Designing a Minibinder for a LuxR-Type Regulator from Salmonella enterica

The surface we begin with is mostly helical and mostly greasy. It is a patch of leucines, isoleucine and phenylalanine, edged by a few charged residues and by a short loop that carries an arginine. It belongs to the LuxR C-terminal-related transcriptional regulator of Salmonella enterica, and the sequence used here may be only one domain of it. Proteins of this family typically bind DNA through a helix-turn-helix. Each structure and each effect described here was computed by a structure prediction model, and none has been confirmed by experiment.

Target: MVKKTDEYKMLSFECLHFEFNTDCGLSESELCVVQLLLKGYTQKQIAAMRLRSVKTISAQKINAFIKLGVRSDITLLSVLLLKNMVKISVCP
Starting binder, a 94-residue minibinder: NLLSKINEGNLSPEELRSLEFHDRLMDIADKFIERAENAKSLEEMEKARDDALEDFKDLYKEFGLDKYIEIILAFNRRAMQKEIKKIAKKKASQ

Backbone model:
């Protein structure tokens, strides 16, 4: 019965939909980067997906984190929920 | 800005609770990072992670985030694992 916990951890981020408040204070680029970070993509993957340098993605991440008051990925989702910036649903 | 309202002495109960939650959230993460940086083994880093997960769990229950608790904990665990790998790589290069 341990499989339920491990299965949840394996599926949760790919199967999750994050709906963001459009007036959240982040730029469109910053919001896109945050959304992809929540889904578990690396900065290198995000750079490839957005056709930008890793340096550009890093700067956009840093600017978003400053606006949110977070210093790392560890508290990112919690702060987004606290600020009512995101709603979570499970994809069918 | 909440900091500005603190200086003016003009915080609502909701703003005070939000500030408390944010503060305690950051403290848990900061403590994990400090313990992981000072750890002498992977096992000590993993214990710091597991302790932080219990602290996050208690905080979320206190603040009524039960609906999302398993999702949030899974996200936080993944983020802490990334930090452990980064710290371990840095130590191995010394």
């Amino acid at each position: 019965m341990v499989k339920k916990t491990d299965e949840y951890k394996m599926l949760s981020f790919e199967c999750l939909h994050f709906e963001f408040n459009t007036d959240c204070g982040l730029s469109e680029s910053e919001l896109c980067v945050v959304q992809l970070l929540l889904k578990g993509y690396t900065q290198k993957q995000i750079a490839a997906m957005r056709l930008r340098s890793v340096k550009t993605i890093s700067a956009q991440k840093i600017n978003a984190f400053i606006k949110l008051g977070v210093r790392s990925d560890i508290t990112l989702l919690s702060v987004l929920l606290l600020k009512n910036m995101v709603k979570i649903s499970v994809c069918p | 800005n909440l900091l500005s309202k603190i200086n003016e002495g003009n915080l609502s109960p909701e703003e005070l609770r939000s500030l408390e939650f944010h503060d305690r959230l950051m403290d848990i993460a900061d403590k994990f990072i400090e313990r992981a940086e000072n750890a002498k083994s992977l096992e000590e880093m993993e214990k710091a992670r597991d302790d932080a997960l219990e602290d996050f769990k208690d905080l979320y229950k206190e603040f009524g985030l039960d609906k999302y608790i398993e999702i949030i904990l899974a996200f936080n665990r993944r983020a802490m694992q990334k930090e452990i790998k980064k710290i371990a790589k840095k130590k191995a290069s010394q």

In the starting model, three binder helices covered this patch. On helix 2, Phe32 and Ile33 lay against the target's Ile74, while Asp30 formed a salt bridge with its Arg71. On helix 3, Phe56 also met Ile74, and Tyr60 hydrogen-bonded to Ser78. On helix 4, Phe75 sat among the target's Phe13, Leu38, Leu76 and Leu77, Ile72 covered Leu81, and Arg78 reached the backbone of Leu38. This design was the first incumbent.

The first round made three replacements: leucine in place of Phe32, valine in place of Tyr60 and tyrosine in place of Arg78. Predicted affinity fell steeply, and the incumbent stayed. The model gave no trustworthy placement of the new side chains, so their contacts cannot explain the drop. What the incumbent had at these positions was Phe32 against Ile74, Tyr60 bonded to Ser78, and Arg78 beside Phe13.

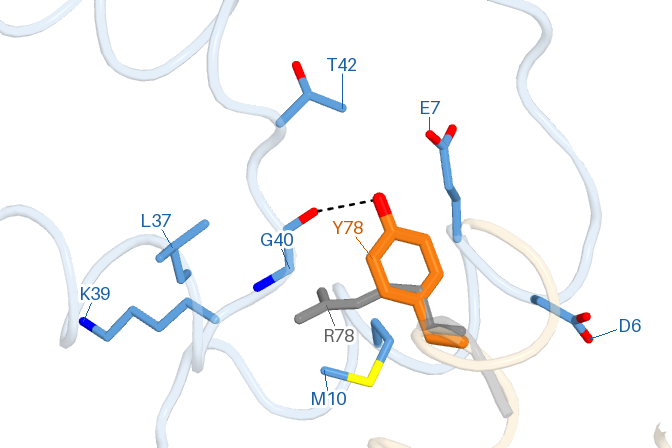
Tyrosine in place of the binder's Arg78 (old side chain gray, new one orange), with target residues including Leu37, Lys39 and Gly40 in blue. The close-ups each come from a single predicted structure, whose polar contacts are dashed; a bond that most other predictions lack is treated as absent in the text.

Next came leucine in place of Phe75 and phenylalanine in place of Ala79. The pair was predicted to weaken binding plainly, so the incumbent stayed. Leu75 still touched the target's Phe13 and Leu77 but lost Leu38 and Leu76, probably because leucine is smaller than phenylalanine. Phe79 kept Ala79's neighbors, Asp73 and Ile74. Arg78 lost its hydrogen bond to the backbone of Leu38.

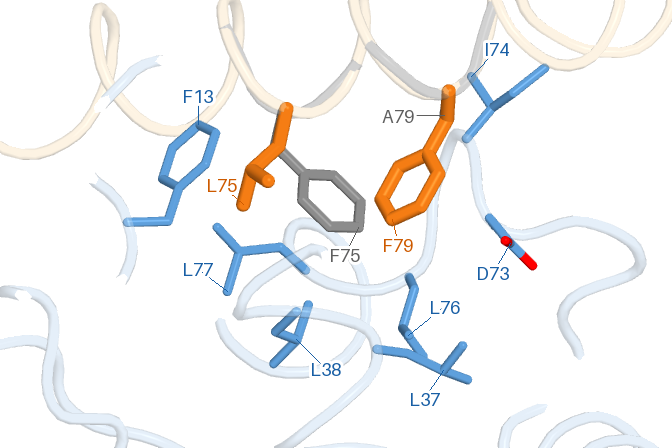
Leucine in place of Phe75 and phenylalanine in place of Ala79, with the target's Phe13, Leu38, Ile74 and Leu77 among the residues drawn.

The third round put glutamate in place of Met26 and proline in place of Glu70. Predicted affinity hardly moved, and the incumbent stayed. Met26 had rested on the target's Val70 and Thr75. Glu26 gave up Val70 but hydrogen-bonded to Thr75 and to the backbone of Arg71. Pro70 lost Glu70's contact with Tyr8. Gain and loss may have offset each other.

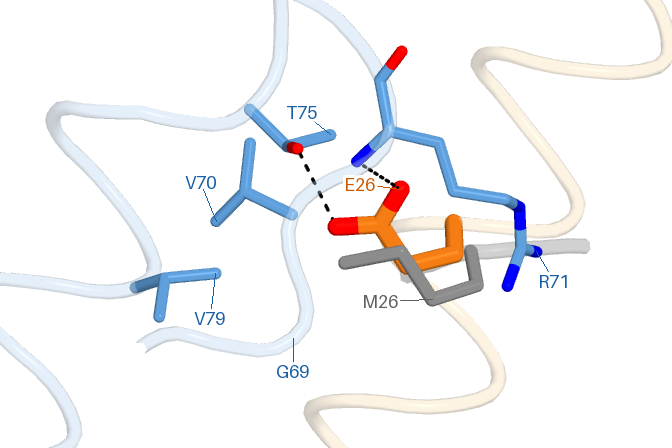
Glutamate in place of Met26, with the target's Val70, Arg71 and Thr75 among the residues drawn.

Three replacements followed: arginine in place of Glu70, tryptophan in place of Ile72 and histidine in place of Lys82. Together they were predicted to weaken binding severely, and the incumbent stayed. Trp72 held Leu81 and added Ser78, yet the binder's Tyr68 lost its own contact with Leu81, perhaps crowded out by the larger ring. Arg70 no longer rested on Tyr8, and position 82 only grazed Gly40 before and after.

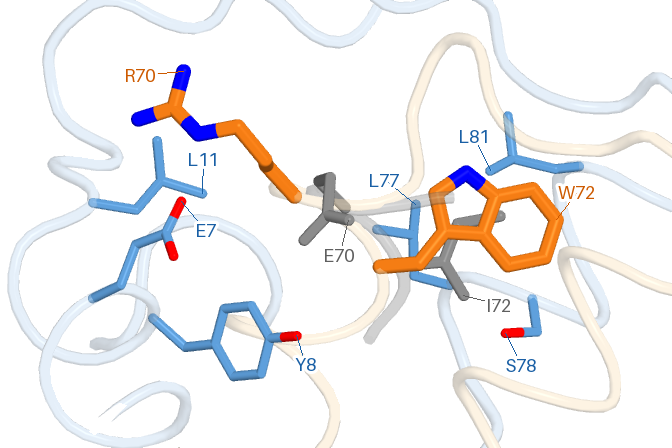
Tryptophan in place of Ile72 and arginine in place of Glu70, with the target's Tyr8, Leu11, Ser78 and Leu81 among the residues drawn.

The fifth round brought tryptophan in place of Ser18 and leucine in place of Met26. Predicted affinity fell plainly; the incumbent stayed. Trp18 settled against the target's Leu82, which Ser18 had only grazed. Leu26 kept Thr75 but exchanged Val70 for Arg71. Elsewhere, Glu70 lost Tyr8. These contacts do not readily explain the drop.

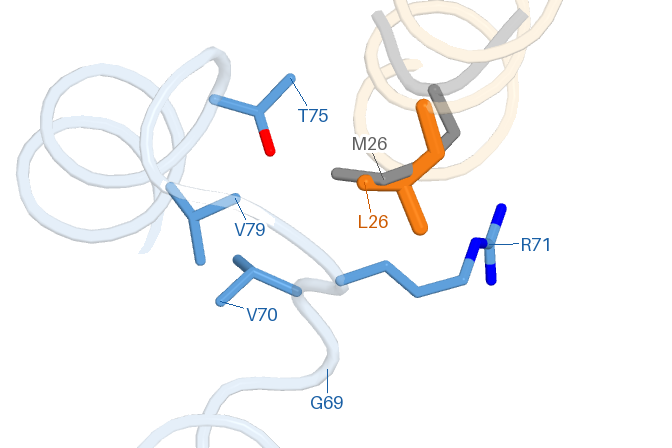
Leucine in place of Met26, with the target's Val70, Arg71 and Thr75 among the residues drawn.

Then asparagine was tried in place of Asp23, together with valine in place of Ile71. The prediction was essentially level, and the incumbent stayed. Position 23 had no steady contact with the target either way. The shorter Val71 kept Leu16 but lost Tyr8 and Ile88. The level result hints that those two contacts contributed little, although Phe56 also gained Thr75.

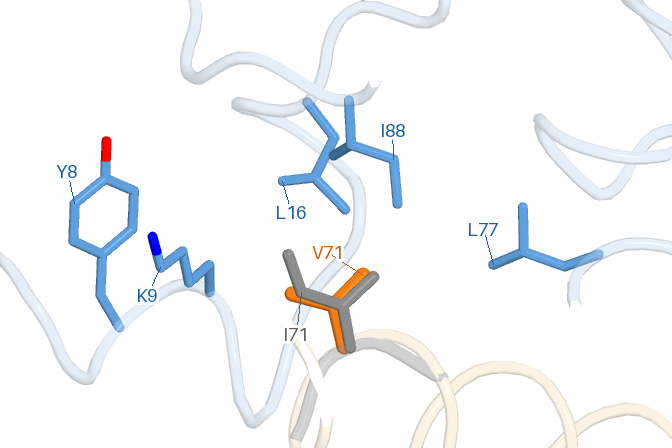
Valine in place of Ile71, with the target's Tyr8, Leu16 and Ile88 among the residues drawn.

In round seven, leucine stood in place of Ala29 and methionine in place of Arg78. This pair was predicted to weaken binding plainly, leaving the incumbent in place. Leu29 spread from the target's Ile74 onto Ser72 and Thr75. Met78 kept Phe13 but lost the hydrogen bond to the backbone of Leu38. Methionine lacks arginine's polar, charged end, which may have mattered, though the two edits cannot be separated here.

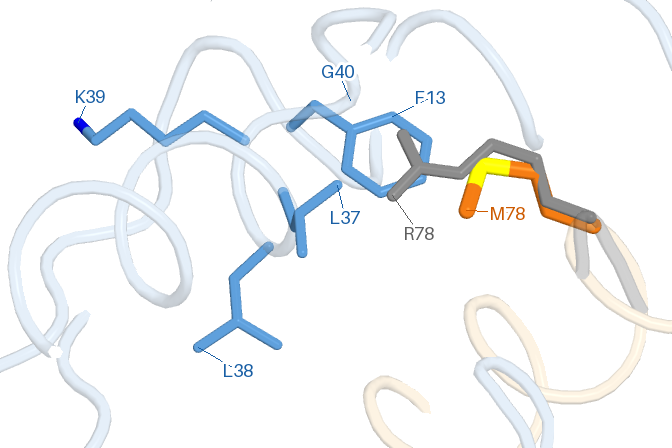
Methionine in place of Arg78, with the target's Phe13, Leu37, Leu38 and Gly40 among the residues drawn.

Round eight combined phenylalanine in place of Leu25, aspartate in place of Phe56 and arginine in place of Tyr60. Predicted affinity dropped sharply, and the incumbent stayed. Phe25 touched Ile74 and Thr75 but no longer Ser78. Arg60 kept the hydrogen bond to Ser78, while Asp56 lost its hold on Ile74. A charged aspartate is a poor match for a greasy isoleucine, which may be part of the cause. The salt bridge from Asp30 to Arg71 vanished as well.

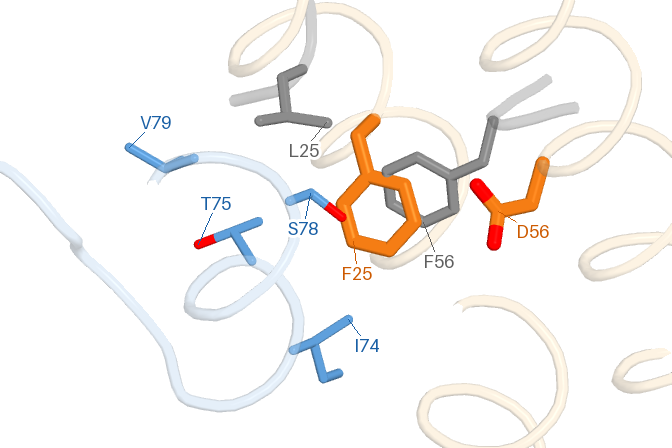
Phenylalanine in place of Leu25 and aspartate in place of Phe56, with the target's Ile74, Thr75, Ser78 and Val79.

The ninth round made valine the replacement for Ile33, asparagine for Glu70 and leucine for Arg77. Binding was predicted to be plainly weaker, and the incumbent stayed. Leu77 left Lys9, a neighbor of like charge to Arg77, and lay against Thr5 and Tyr8. Asn70 kept Tyr8. Val33 only brushed Ile74, perhaps because it is shorter than isoleucine. Lys82 even gained a salt bridge with Asp73, so the contacts give a mixed account.

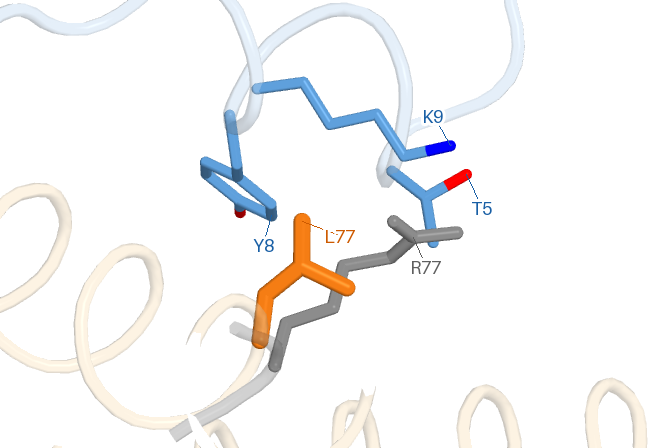
Leucine in place of Arg77, with the target's Thr5, Tyr8 and Lys9.

Leucine in place of Phe21, glutamine in place of Leu25 and serine in place of Tyr60 made up round ten. The set was predicted to weaken binding severely; the incumbent stayed. Leu21 still met the target's Leu82. Gln25 kept Thr75 and hydrogen-bonded to Ser78, which Leu25 had only packed against. Ser60 lost Ser78 altogether, probably because serine is too short to reach it.

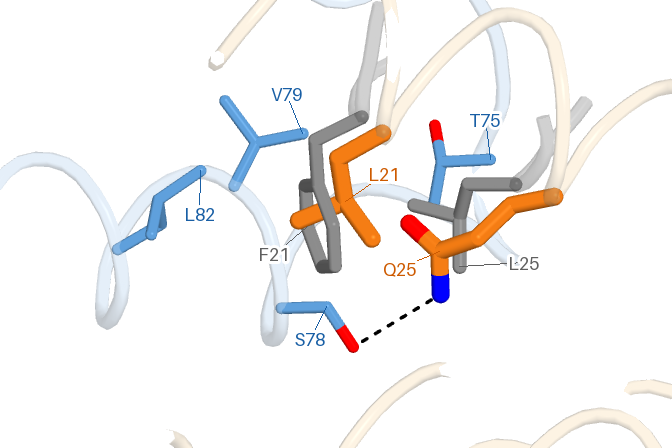
Glutamine in place of Leu25 and leucine in place of Phe21, the old binder laid onto the new pose, with the target's Thr75, Ser78, Val79 and Leu82.

After that came tryptophan in place of Asp30 and leucine in place of Ile71. Predicted affinity fell plainly, and the incumbent stayed. Leu71 exchanged Tyr8 for Phe13 while keeping Leu16 and Ile88. Trp30 lay against the target's Arg71 but had no negative charge to pair with it, a likely weakness. His22 also lost its hydrogen bond to the backbone of Gly69.

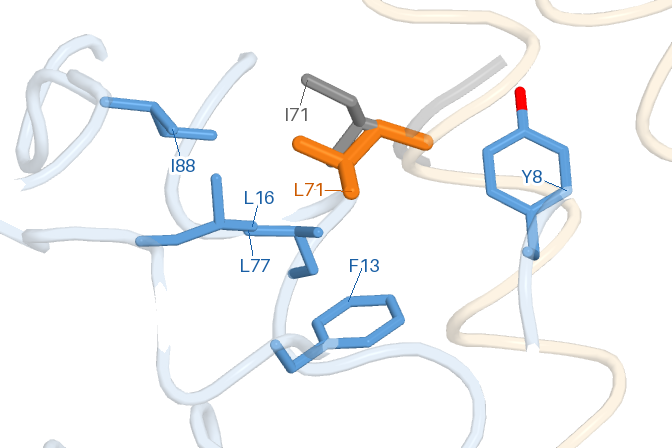
Leucine in place of Ile71, with the target's Tyr8, Phe13, Leu16 and Ile88 among the residues drawn.

Round twelve set glycine in place of Ile72 and lysine in place of Phe75. The predicted loss of affinity was large, and the incumbent stayed. Lys75 held Phe13, Leu38 and Leu77 and hydrogen-bonded to the backbone of Leu37, but lost Leu76. Gly72 lost Leu81. With no side chain, glycine probably left that leucine poorly covered.

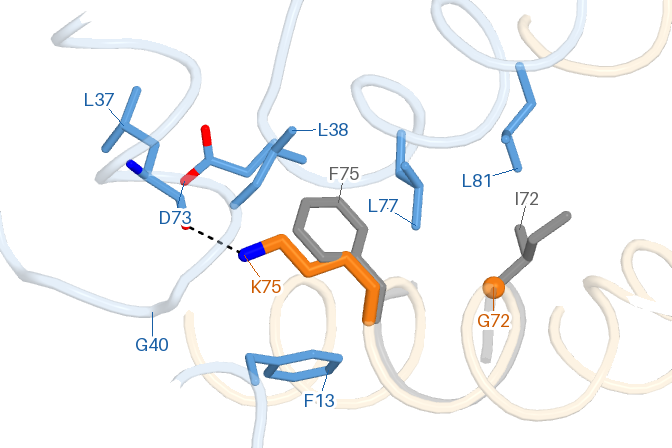
Lysine in place of Phe75 and glycine in place of Ile72, with the target's Phe13, Leu37, Leu38 and Leu81 among the residues drawn.

Leucine returned in place of Ala29, this time with tyrosine in place of Phe56. No real change was predicted, and the incumbent stayed. Leu29 again covered Ser72, Ile74 and Thr75, while the binder's Met26 lost Val70 and Ile33 lost Ile74. Tyr56 held on to Ile74, plausibly because it keeps an aromatic ring.

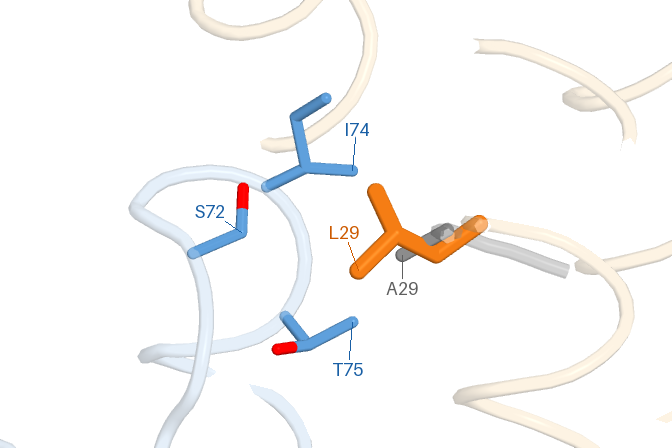
Leucine in place of Ala29, with the target's Ser72, Ile74 and Thr75.

Next, glutamine took the place of Asp30 and histidine that of Arg78. The pair was predicted to weaken binding plainly, so the incumbent stayed. Gln30 had no steady contact with the target; being neutral, it could not form the salt bridge to Arg71. His78 lost both Phe13 and the backbone of Leu38, and only grazed Gly40.

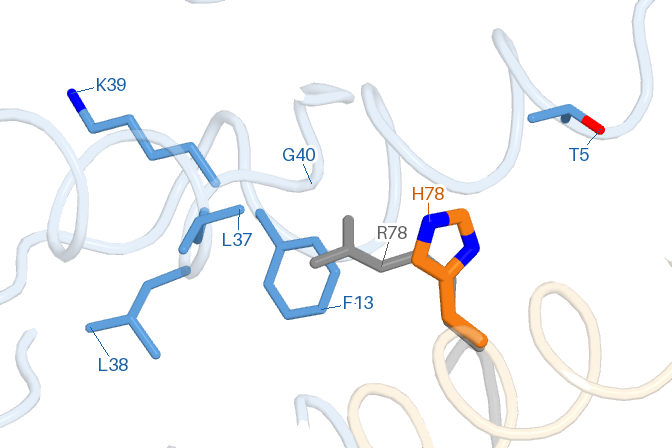
Histidine in place of Arg78, with the target's Phe13, Leu38, Lys39 and Gly40 among the residues drawn.

Round fifteen introduced two tryptophans, in place of Asn76 and Arg78. Predicted affinity fell steeply, and the incumbent stayed. Asn76 had only grazed Ile74 and Ser78, whereas Arg78 had held Phe13 and the backbone of Leu38. Neither tryptophan could be placed reliably, so the contacts leave the drop unexplained.

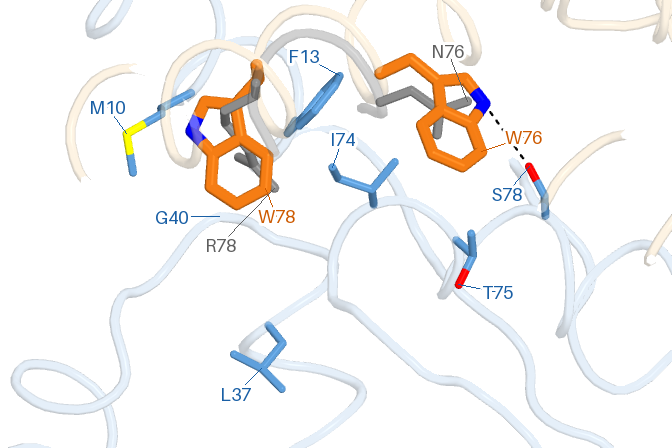
Tryptophan in place of Arg78 and of Asn76, with the target's Phe13, Leu37, Ile74 and Ser78 among the residues drawn.

The following round used leucine in place of Ile72, histidine in place of Asn76 and glutamate in place of Ala79. The prediction stayed about level, and so did the incumbent's position. Leu72 kept Leu81 and added Leu77 and Ser78. His76 hydrogen-bonded to Ser78 and to the backbone of Ile74. Glu79 still lay against Asp73 and Ile74, but with its charge close to the like charge of Asp73, which may have cost something.

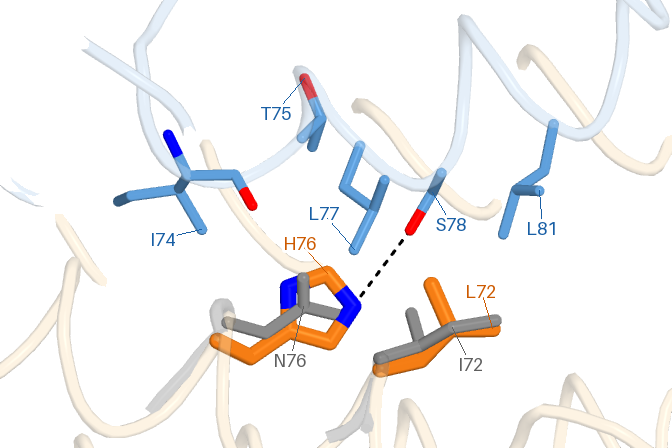
Leucine in place of Ile72 and histidine in place of Asn76, with the target's Ile74, Leu77, Ser78 and Leu81 among the residues drawn.

Glutamate in place of Met26 then came back, paired with glutamate in place of Ala79. Predicted affinity rose, and this design became the new incumbent, carrying both replacements forward. Glu26 again hydrogen-bonded to Thr75 and to the backbone of Arg71, and the binder's Asp27 gained a salt bridge with Arg71. Added negative charge near that arginine is a reasonable explanation. Each glutamate had earlier been in a level round with other partners, so neither can claim the gain alone.

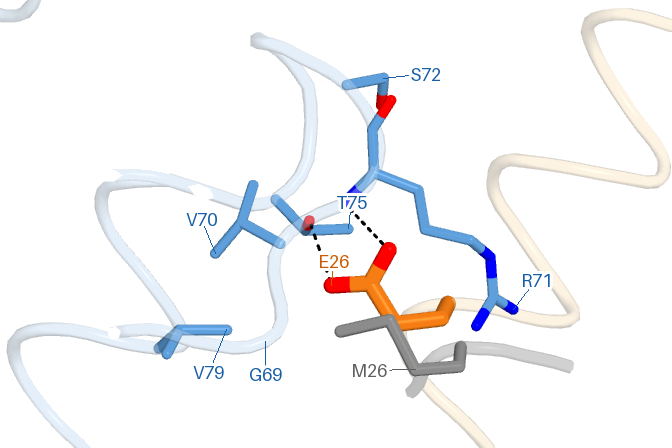
Glutamate in place of Met26, with the target's Val70, Arg71, Ser72 and Thr75 among the residues drawn.

On this new incumbent, tryptophan was placed at two sites, replacing Phe21 and Ile72. Binding was predicted to be plainly weaker, and the incumbent stayed. Trp21 kept Leu82. Trp72 covered Leu77, Leu81 and Ile88, but Tyr68 lost Leu81 and Ile88, and Ile71 lost Ile88. The bulky ring may simply have displaced its neighbors.

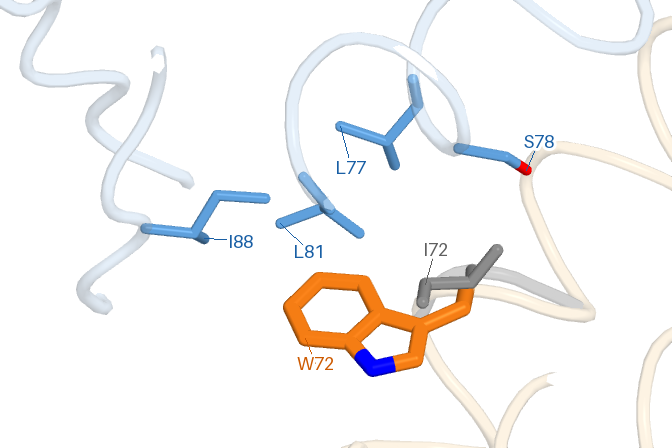
Tryptophan in place of Ile72, with the target's Leu77, Ser78, Leu81 and Ile88.

Round nineteen placed histidine in place of Tyr60, methionine in place of Leu65 and histidine in place of Asn76. Together they were predicted to strengthen binding, and all three were carried into a new incumbent. His60 kept the hydrogen bond to Ser78, though not the packing. Met65 reached Leu81 and Leu82, where Leu65 had no steady contact. His76 hydrogen-bonded to Ser78 and to the backbone of Ile74. More polar contact at Ser78 may have helped, but the three edits were not separated.

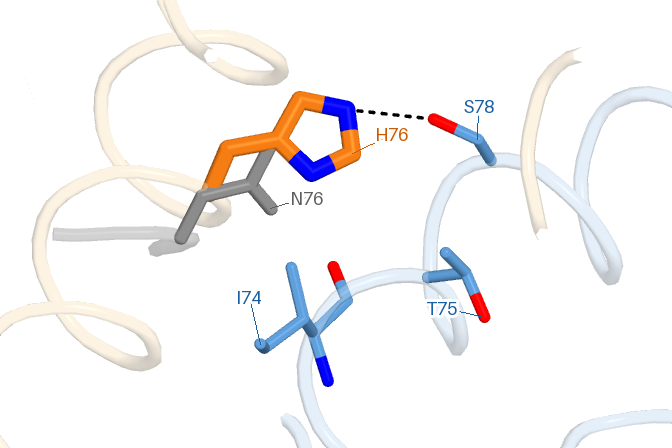
Histidine in place of Asn76, with the target's Ile74, Thr75 and Ser78.

That incumbent was the best design overall, with predicted affinity far above the start. It carried Glu26, His60, Met65, His76 and Glu79.

Best binder: NLLSKINEGNLSPEELRSLEFHDRLEDIADKFIERAENAKSLEEMEKARDDALEDFKDLHKEFGMDKYIEIILAFHRREMQKEIKKIAKKKASQ

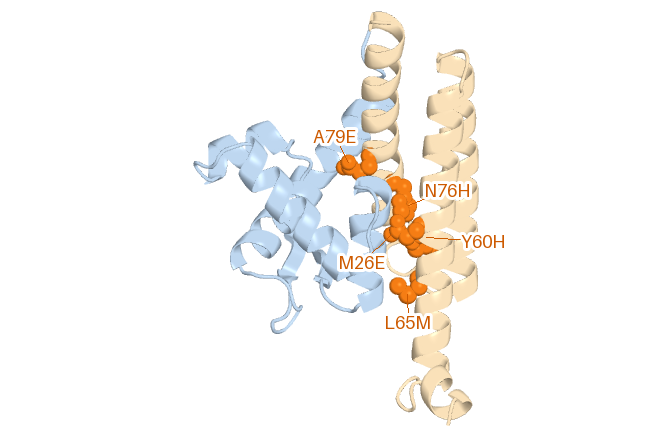
The whole final complex, target pale blue and binder pale orange, with the side chains that differ from the start as orange spheres.

So what does this target want from a binder? Around Arg71, the predictions favor acids. Glu26, Asp27 and Asp30 all engaged it in the best model, and both replacements of Asp30, tryptophan and glutamine, were in rounds that fell.

Over Ile74, they favor greasy side chains from Phe32, Ile33, Phe56 and Met80. At position 56, tyrosine was in a level round and aspartate in a steep loss, so an aromatic ring looks safer than a charge.

Among Phe13, Leu38, Leu76 and Leu77, they favor Phe75; rounds with leucine or lysine there fell. Beside it, Arg78 joins contact with Phe13 to hydrogen bonds with the backbone of the 37 to 39 stretch. Every round that replaced it, with tyrosine, methionine, histidine or tryptophan, lost predicted affinity, always with another edit present.

Over Leu81, position 72 seems to call for a mid-sized aliphatic side chain. Leucine was in a level round, while tryptophan, twice, and glycine were in losing ones. Met65 and Tyr68 help cover the same area.

At Ser78, the predictions favor polar partners such as His60 and His76. A hydrogen bond there is not enough by itself, since Arg60 and Gln25 each made one in rounds that fell steeply. Leu25 is best left alone on present evidence.

The things to avoid, then, are a charge set against Ile74, the loss of the acid at position 30, and oversized rings at position 72. Most of these edits were tested in company, so single replacements, and then laboratory measurements, would be needed to settle each point.